# Mutating a minibinder against a gamma carbonic anhydrase family protein

How do you cover a surface that mixes oily side chains with exposed charges? Burying the former usually helps, but stripping water from the latter is costly unless they get a polar partner. That is the problem at this site on a gamma carbonic anhydrase family protein from Candidatus Altarchaeales. All structures and outcomes here are model-based predictions, and none has been tested experimentally.

Target: MRQQKIHKTAVILDGAKIIGDVNISENSSVFYNAVLRADRMKIIMGKFSNVQDNCIIHAEHNDVLIGDYVSIGHGAIIHGCKISDKCIIGMGAIIMEGAEIKEDCIIGAGAIVTENKVIPENSLVYGIPTKVIRKLTDDEIEYIKQNALTYVELAKKNKIL

Starting binder: SDDDDAAIERAIATARRLLRTRTRASPGPVGRRLIHTWLRILRALRRGEGDPDEARVYAEILT

Here is the predicted structure of the unmutated complex.
Amino acid sequence: MRQQKIHKTAVILDGAKIIGDVNISENSSVFYNAVLRADRMKIIMGKFSNVQDNCIIHAEHNDVLIGDYVSIGHGAIIHGCKISDKCIIGMGAIIMEGAEIKEDCIIGAGAIVTENKVIPENSLVYGIPTKVIRKLTDDEIEYIKQNALTYVELAKKNKIL
Amino acid sequence: SDDDDAAIERAIATARRLLRTRTRASPGPVGRRLIHTWLRILRALRRGEGDPDEARVYAEILT
């Protein structure tokens, strides 16, 4: 197994495929049938983060860097981009090559963050192509972290079922 | 439109149902505060105010 480092507390659920130079930090999880594929570059996934069912994460021309307390919703596509700490990536969203999502963002389901786009911190974002709707509130920021912690517990429960 | 109004009413009903749910799978305290915010957003939309995209994001992260 080349260059993979998966922390002993990480949870990898059935059908997930982890290929190439992939690092997964403590209390993070990869849910059913997700594919993390690092062909030429690497995938680094921070702490307390989750990649939900059927997500595709591909590091081809840029590294994929995922911060701490990040929730990546079902069926999202993450391609050669940076997602900073405390973000929710909505189900079915597409984050394209070279994009950067700054800290404390919520990307709505089905949104497309186009190549090299930078989403500023504390943003509530939606659309194709994305628009910033407004800044997040303190409650929304707190929810991002609590959502990630909920998935830590959910992953543990799914592991023992 | 009539279709939009129906969707808003369905979303309101969903938010109220989530507040009634008392299982361990239900939202925590901050999640319940966000459901109340979602209701406020939806009621504004019913009055022809606010941003439907904001309501859409809430529906996705809370359901």

Each design mutates the best design so far and is compared with it. The binder has 63 residues, so any higher residue number belongs to the target.

## Glu54 to Arg and Tyr58 to Val

In the binder's third helix, Glu54 forms a salt bridge with the target's Arg134, and Tyr58 hydrogen-bonds to Glu140. Mutating both lowers predicted affinity sharply, and no reliable pose emerges. Arginine would face a like charge, and valine cannot make the hydrogen bond.

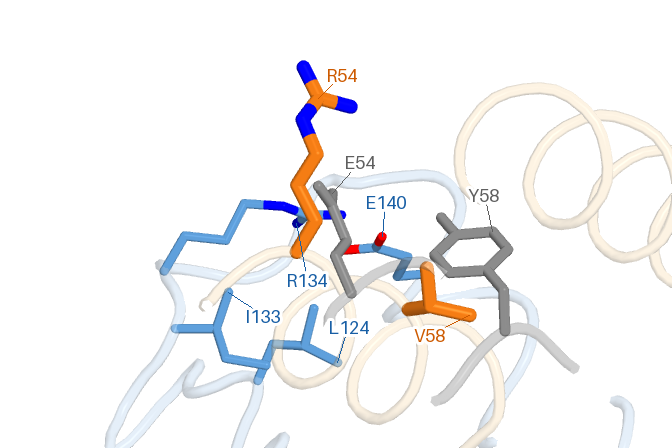
Glu54 to Arg and Tyr58 to Val overlaid on the earlier pose near Arg134 and Glu140, with old side chains gray, new ones orange and target residues blue. Dashes in these pictures mark polar contacts in a single prediction; the text goes by what most predictions agree on, which may be fewer bonds.

## Arg33 to Phe and Ile61 to Leu

Arg33, in the second helix, pairs with Asp139 and Glu142, while third-helix Ile61 rests against Ile106 and Tyr143. These mutations greatly weaken modelled binding, leaving the docking uncertain. Losing the positive charge beside two carboxylates is the likelier cause.

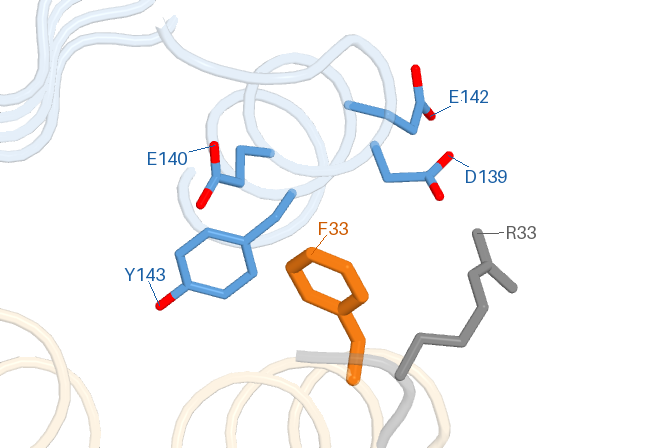
Arg33 to Phe beside Asp139 and Glu142.

## Leu34 to Phe and Glu54 to Tyr

Second-helix Leu34 lies against Asp139, Glu140 and Tyr143, and Glu54 pairs with Arg134. Checked in silico, this looks like a major downgrade, with no trustworthy placement. Phenylalanine may crowd its neighbors, and tyrosine gives up the salt bridge.

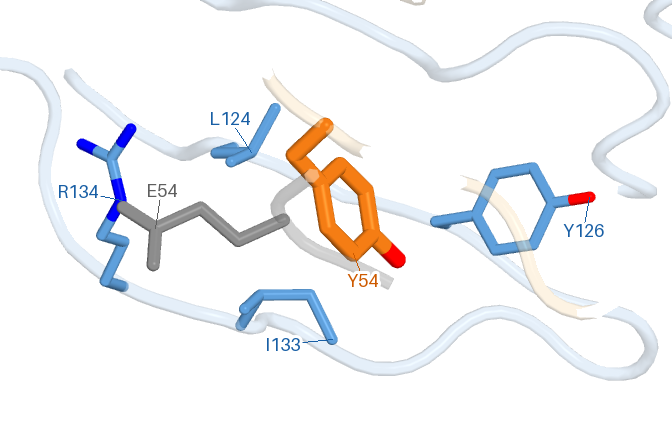
Glu54 to Tyr near Tyr126 and Arg134.

## Arg33 to Asn and Leu34 to Asn

Both original residues touch Asp139, and Leu34 also reaches Tyr143. With two asparagines, predicted affinity falls steeply and the binder finds no convincing position. Short, neutral amides probably replace neither the charge nor the oily surface.

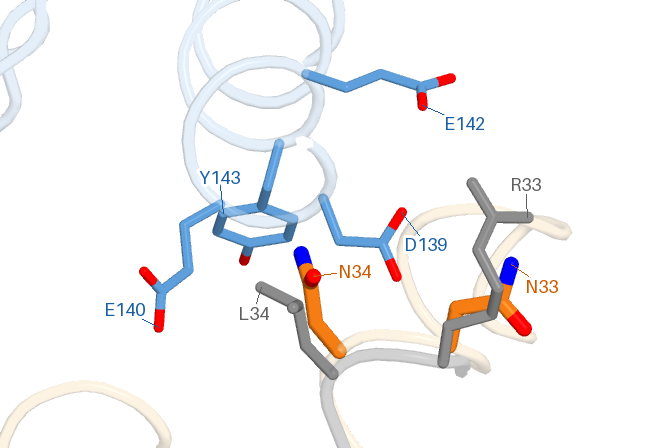
Arg33 and Leu34 to Asn, overlaid on the earlier pose near Asp139 and Tyr143.

## Leu34 to Phe and Tyr58 to Glu

Leu34 and Tyr58 both touch Glu140. This pair weakens computed binding severely, and the pose is unresolved. Glutamate would put one acid beside another, though the bulkier phenylalanine may share the blame.

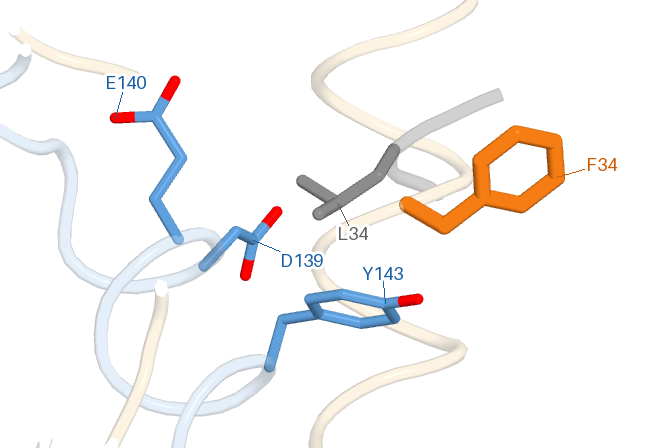
Leu34 to Phe overlaid on the earlier pose near Glu140 and Tyr143.

## Glu60 to Asp and Leu62 to Met

Near the end of the third helix, Glu60 touches Ala109 and Leu62 touches Tyr143. In silico this looks like an upgrade, and both mutations carry forward. The new side chains keep the same partners, while Val30 loses contact with Asp139 and Ile61 stops packing against Tyr143. The contacts don't explain the gain.

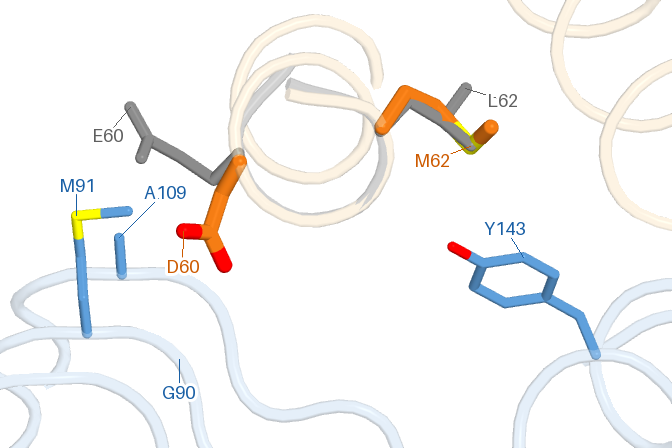
Glu60 to Asp and Leu62 to Met, with Ala109 and Tyr143.

## Arg22 to Pro and Met62 to Leu

Arg22 sits in a loop without a lasting target contact, and Met62 leans on Tyr143. Predicted affinity rises, so both changes stay.

Leu62 still meets Tyr143, and Pro22 has no steady partner. The binder's Asp51 gains a hydrogen bond to Tyr126, while it and Asp53 lose their salt bridges to Lys131. Proline may stiffen the loop, but its effect isn't isolated.

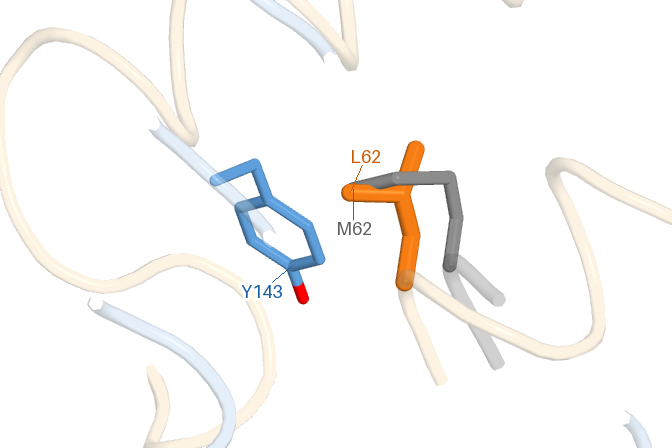
Met62 to Leu beside Tyr143.

## Gly28 to Ile and Thr37 to Arg

Neither Gly28, in the loop, nor Thr37, in the second helix, steadily touches the target. These mutations strengthen modelled binding and are both kept.

Ile28 now covers Gln146 and Thr150. Nearby, Arg24 hydrogen-bonds to Thr150 and lies against Tyr151, and Ala25 meets Tyr143. Arg37 lands near the like-charged Arg134, so the newly engaged loop is the more plausible source of the gain.

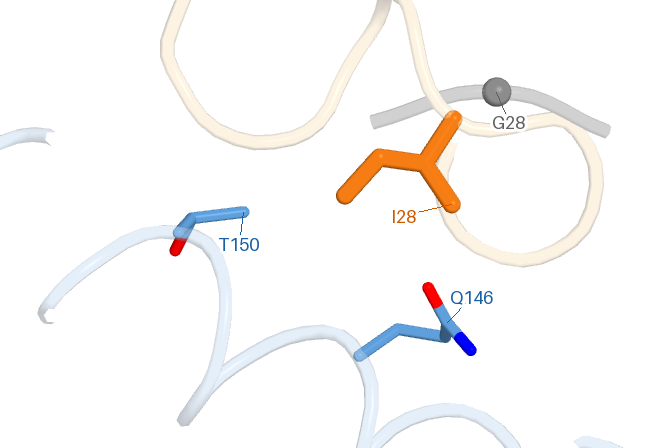
Gly28 to Ile against Gln146 and Thr150.

## Ala25 to Gly and Arg33 to Asn

Ala25 touches Tyr143, and Arg33 bridges Asp139 and Glu142. The computed result is a large downgrade. Asn33 manages only a hydrogen bond to Asp139, Gly25 loses its contact, and Arg24 lets go of Asn147 and Thr150. Lost charge pairing and a looser loop may both contribute.

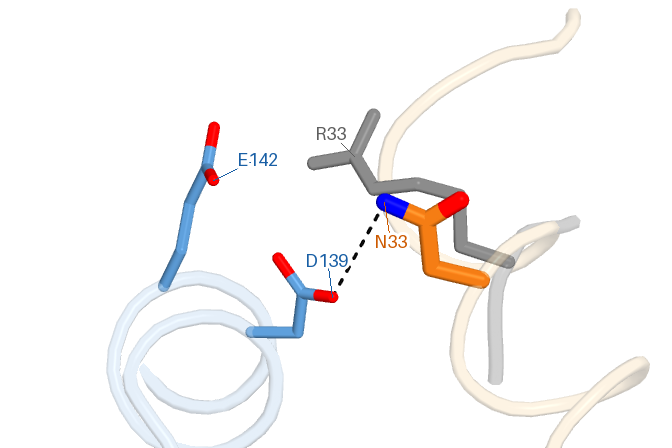
Arg33 to Asn near Asp139 and Glu142.

## Ile28 to Thr and Glu54 to Asn

Ile28 covers Gln146 and Thr150. Glu54 touches Leu124 and pairs with Arg134, though it lies near acidic Glu140. Predicted affinity ends up far below that of the best design so far.

Thr28 hydrogen-bonds to Gln146 but leaves Thr150, and Asn54 hydrogen-bonds to Arg134. The pose shifts, and Arg33 loses Glu142. These hydrogen bonds seem poor substitutes for packing and charge.

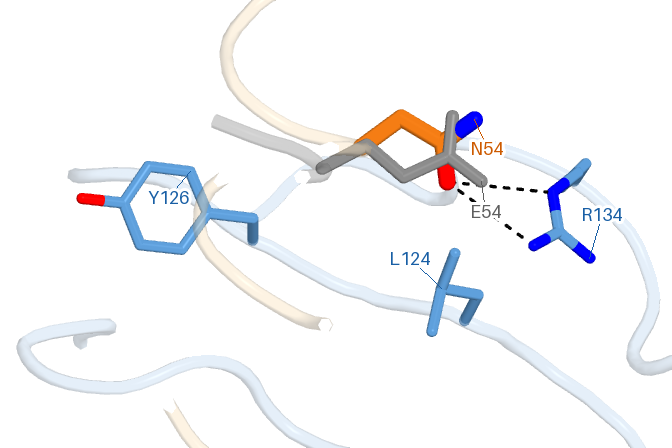
Glu54 to Asn near Leu124 and Arg134.

## Ile28 to Leu and Arg37 to Lys

Ile28 spans Gln146 and Thr150, while Arg37 sits near Arg134. These conservative swaps weaken modelled binding. Lys37 gains a salt bridge to Glu140 but stays near Arg134, and both Leu28 and Arg24 lose their grip on Thr150. Isoleucine's branching may suit this spot better.

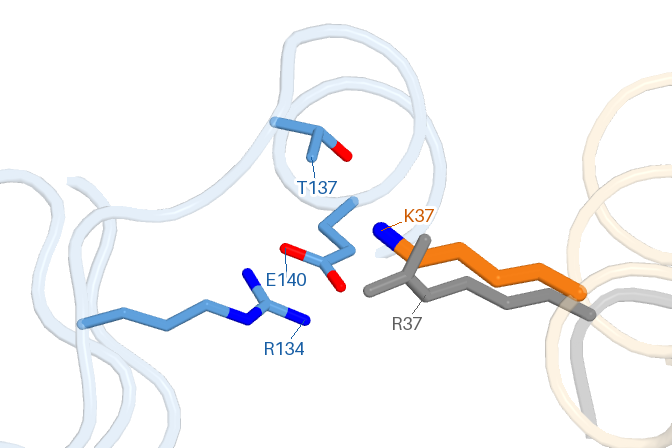
Arg37 to Lys near Arg134 and Glu140.

## Arg33 to Ile and Arg37 to Met

Arg33 pairs with Asp139 and Glu142, whereas Arg37 faces a like charge. In silico this is a severe downgrade, with no dependable pose. Any relief near Arg134 is probably outweighed by the lost salt bridges.

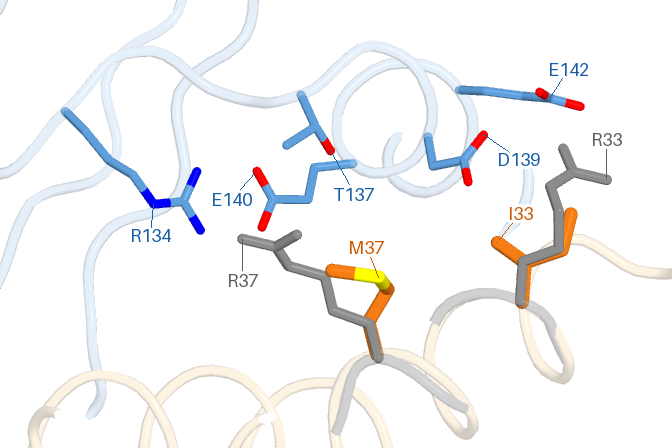
Arg33 to Ile and Arg37 to Met, overlaid on the earlier pose near Arg134, Asp139 and Glu142.

## Ala25 to Trp and Leu62 to Ile

Both original side chains touch Tyr143. The mutations lower predicted affinity. Trp25 reaches Thr150 and Leu154 instead, Ile62 only grazes Tyr143, and Arg24 loses its bond to Asn147. The added surface apparently fails to repay the poorer fit around the tyrosine.

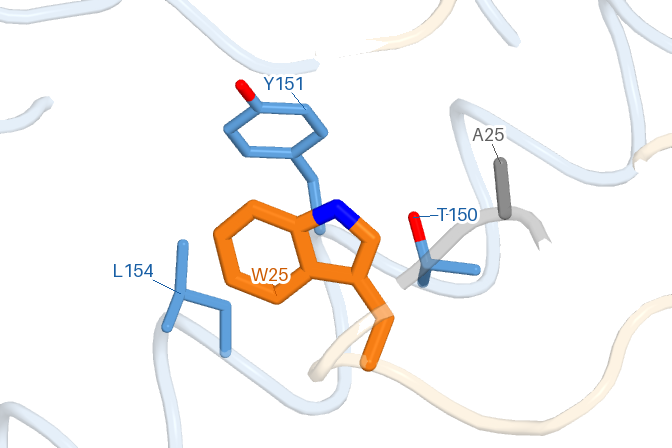
Ala25 to Trp near Thr150 and Leu154, with the old binder overlaid on the new pose.

## Asp51 to Glu and Glu54 to Arg

Asp51, in the loop before the third helix, hydrogen-bonds to Tyr126, and Glu54 pairs with Arg134. Computed binding weakens drastically, and the binder can't be placed with confidence. Reversing the charge opposite Arg134 is again the main suspect.

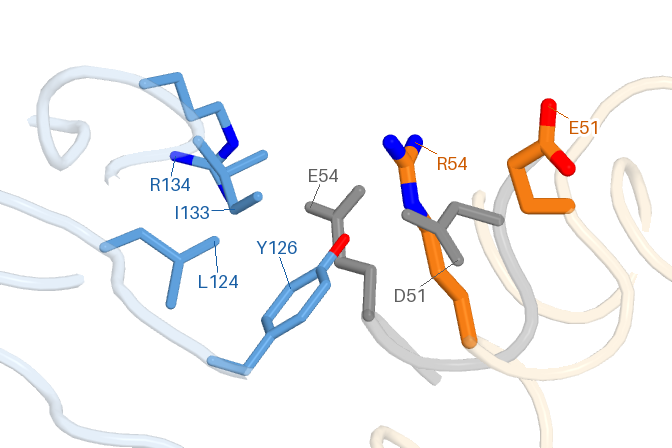
Asp51 to Glu and Glu54 to Arg, overlaid on the earlier pose near Tyr126 and Arg134.

## Asp60 to Tyr and Ile61 to Leu

By now Asp60 hydrogen-bonds to the backbone of Met91, and Ile61 nestles among Ile88, Ile106 and Tyr143. The model reads these mutations as a downgrade. Leu61 keeps those partners, and Tyr60 touches Met91 and Ala109 without the hydrogen bond. Losing that bond may matter, as may the bonds lost from Arg24 to Thr150 and from Asp51 to Tyr126.

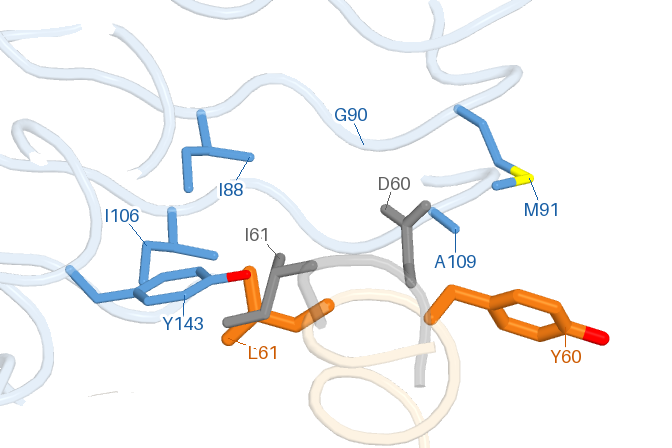
Asp60 to Tyr and Ile61 to Leu among Ile88, Met91, Ile106 and Ala109.

## Leu34 to Asn and Asp53 to Leu

Leu34 lies against Asp139, Glu140 and Tyr143, and third-helix Asp53 touches Tyr126. Predicted affinity drops heavily, with no credible pose. Asparagine probably fills leucine's place poorly, though the mutation at 53 could also hurt.

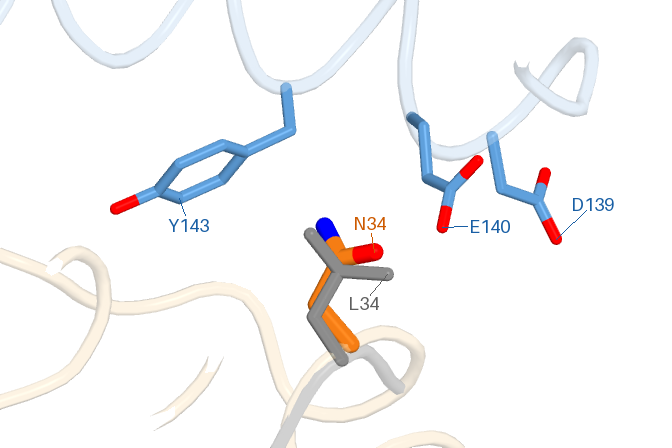
Leu34 to Asn near Asp139, Glu140 and Tyr143.

## Ile28 to Gly and Asp60 to Glu

Ile28 covers Gln146 and Thr150, and Asp60 bonds to the Met91 backbone. Restoring the starting residues weakens modelled binding. Glu60 keeps that bond and adds one to the Ala109 backbone, but Gly28 has no steady contact, and Arg24 and Ala25 lose partners. The loop's retreat is the likelier cause.

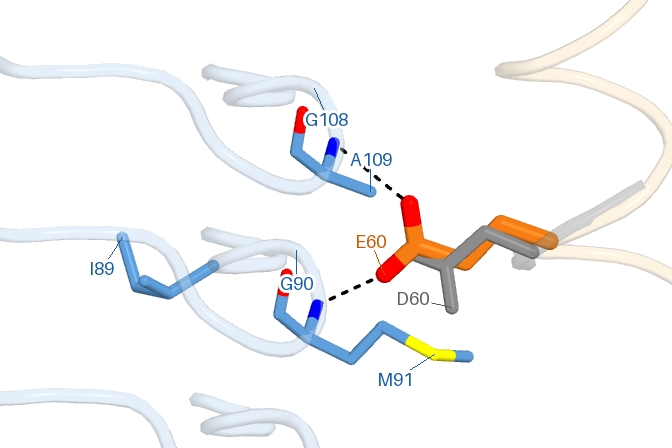
Asp60 to Glu near Gly90, Met91 and Ala109.

## Tyr58 to Phe and Leu62 to Asn

Tyr58 hydrogen-bonds to Glu140, and Leu62 rests on Tyr143. Computationally this is a large downgrade that leaves the pose in doubt. Phenylalanine lacks the hydroxyl and asparagine lacks the oily surface, and either loss could be responsible.

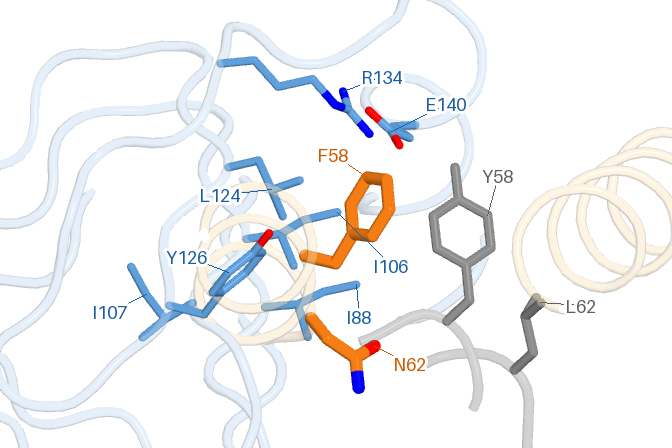
Tyr58 to Phe and Leu62 to Asn, overlaid on the earlier pose near Ile106 and Glu140.

## What this target wants from a binder

The best design overall carries Arg22 to Pro, Gly28 to Ile, Thr37 to Arg and Glu60 to Asp. It is predicted to bind far better than the starting binder, with a confidently modelled interface.

Final binder: SDDDDAAIERAIATARRLLRTPTRASPIPVGRRLIHRWLRILRALRRGEGDPDEARVYADILT

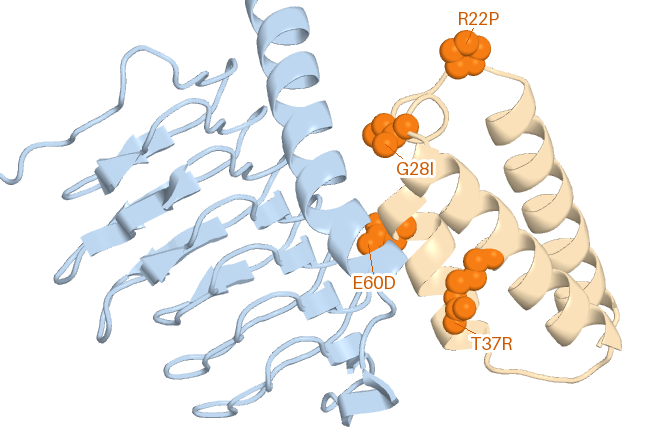
The final complex, with the target pale blue, the binder pale orange and the changed side chains as orange spheres.

Since the mutations came in pairs, single-position preferences are inferences. The predictions favor matched polar partners: Arg33 for the target's Asp139 and Glu142, Glu54 for Arg134, and the Tyr58 hydroxyl for Glu140. Asp51 and Asp60 add hydrogen bonds to Tyr126 and the Met91 backbone.

They also favor aliphatic side chains around the target's Tyr143, from Ala25, Val30, Leu34, Ile61 and Leu62, with methionine tolerated at 62. Val57 covers Leu124 and Tyr126. In the loop, Ile28 and Arg24 extend the interface over Gln146 to Tyr151.

The models argue against removing the charge at 33 or 54, dropping the hydroxyl at 58, making 34 bulky or polar, and pulling the loop away from Thr150. An extra salt bridge or hydrogen bond is no guarantee of better predicted binding when other contacts slip.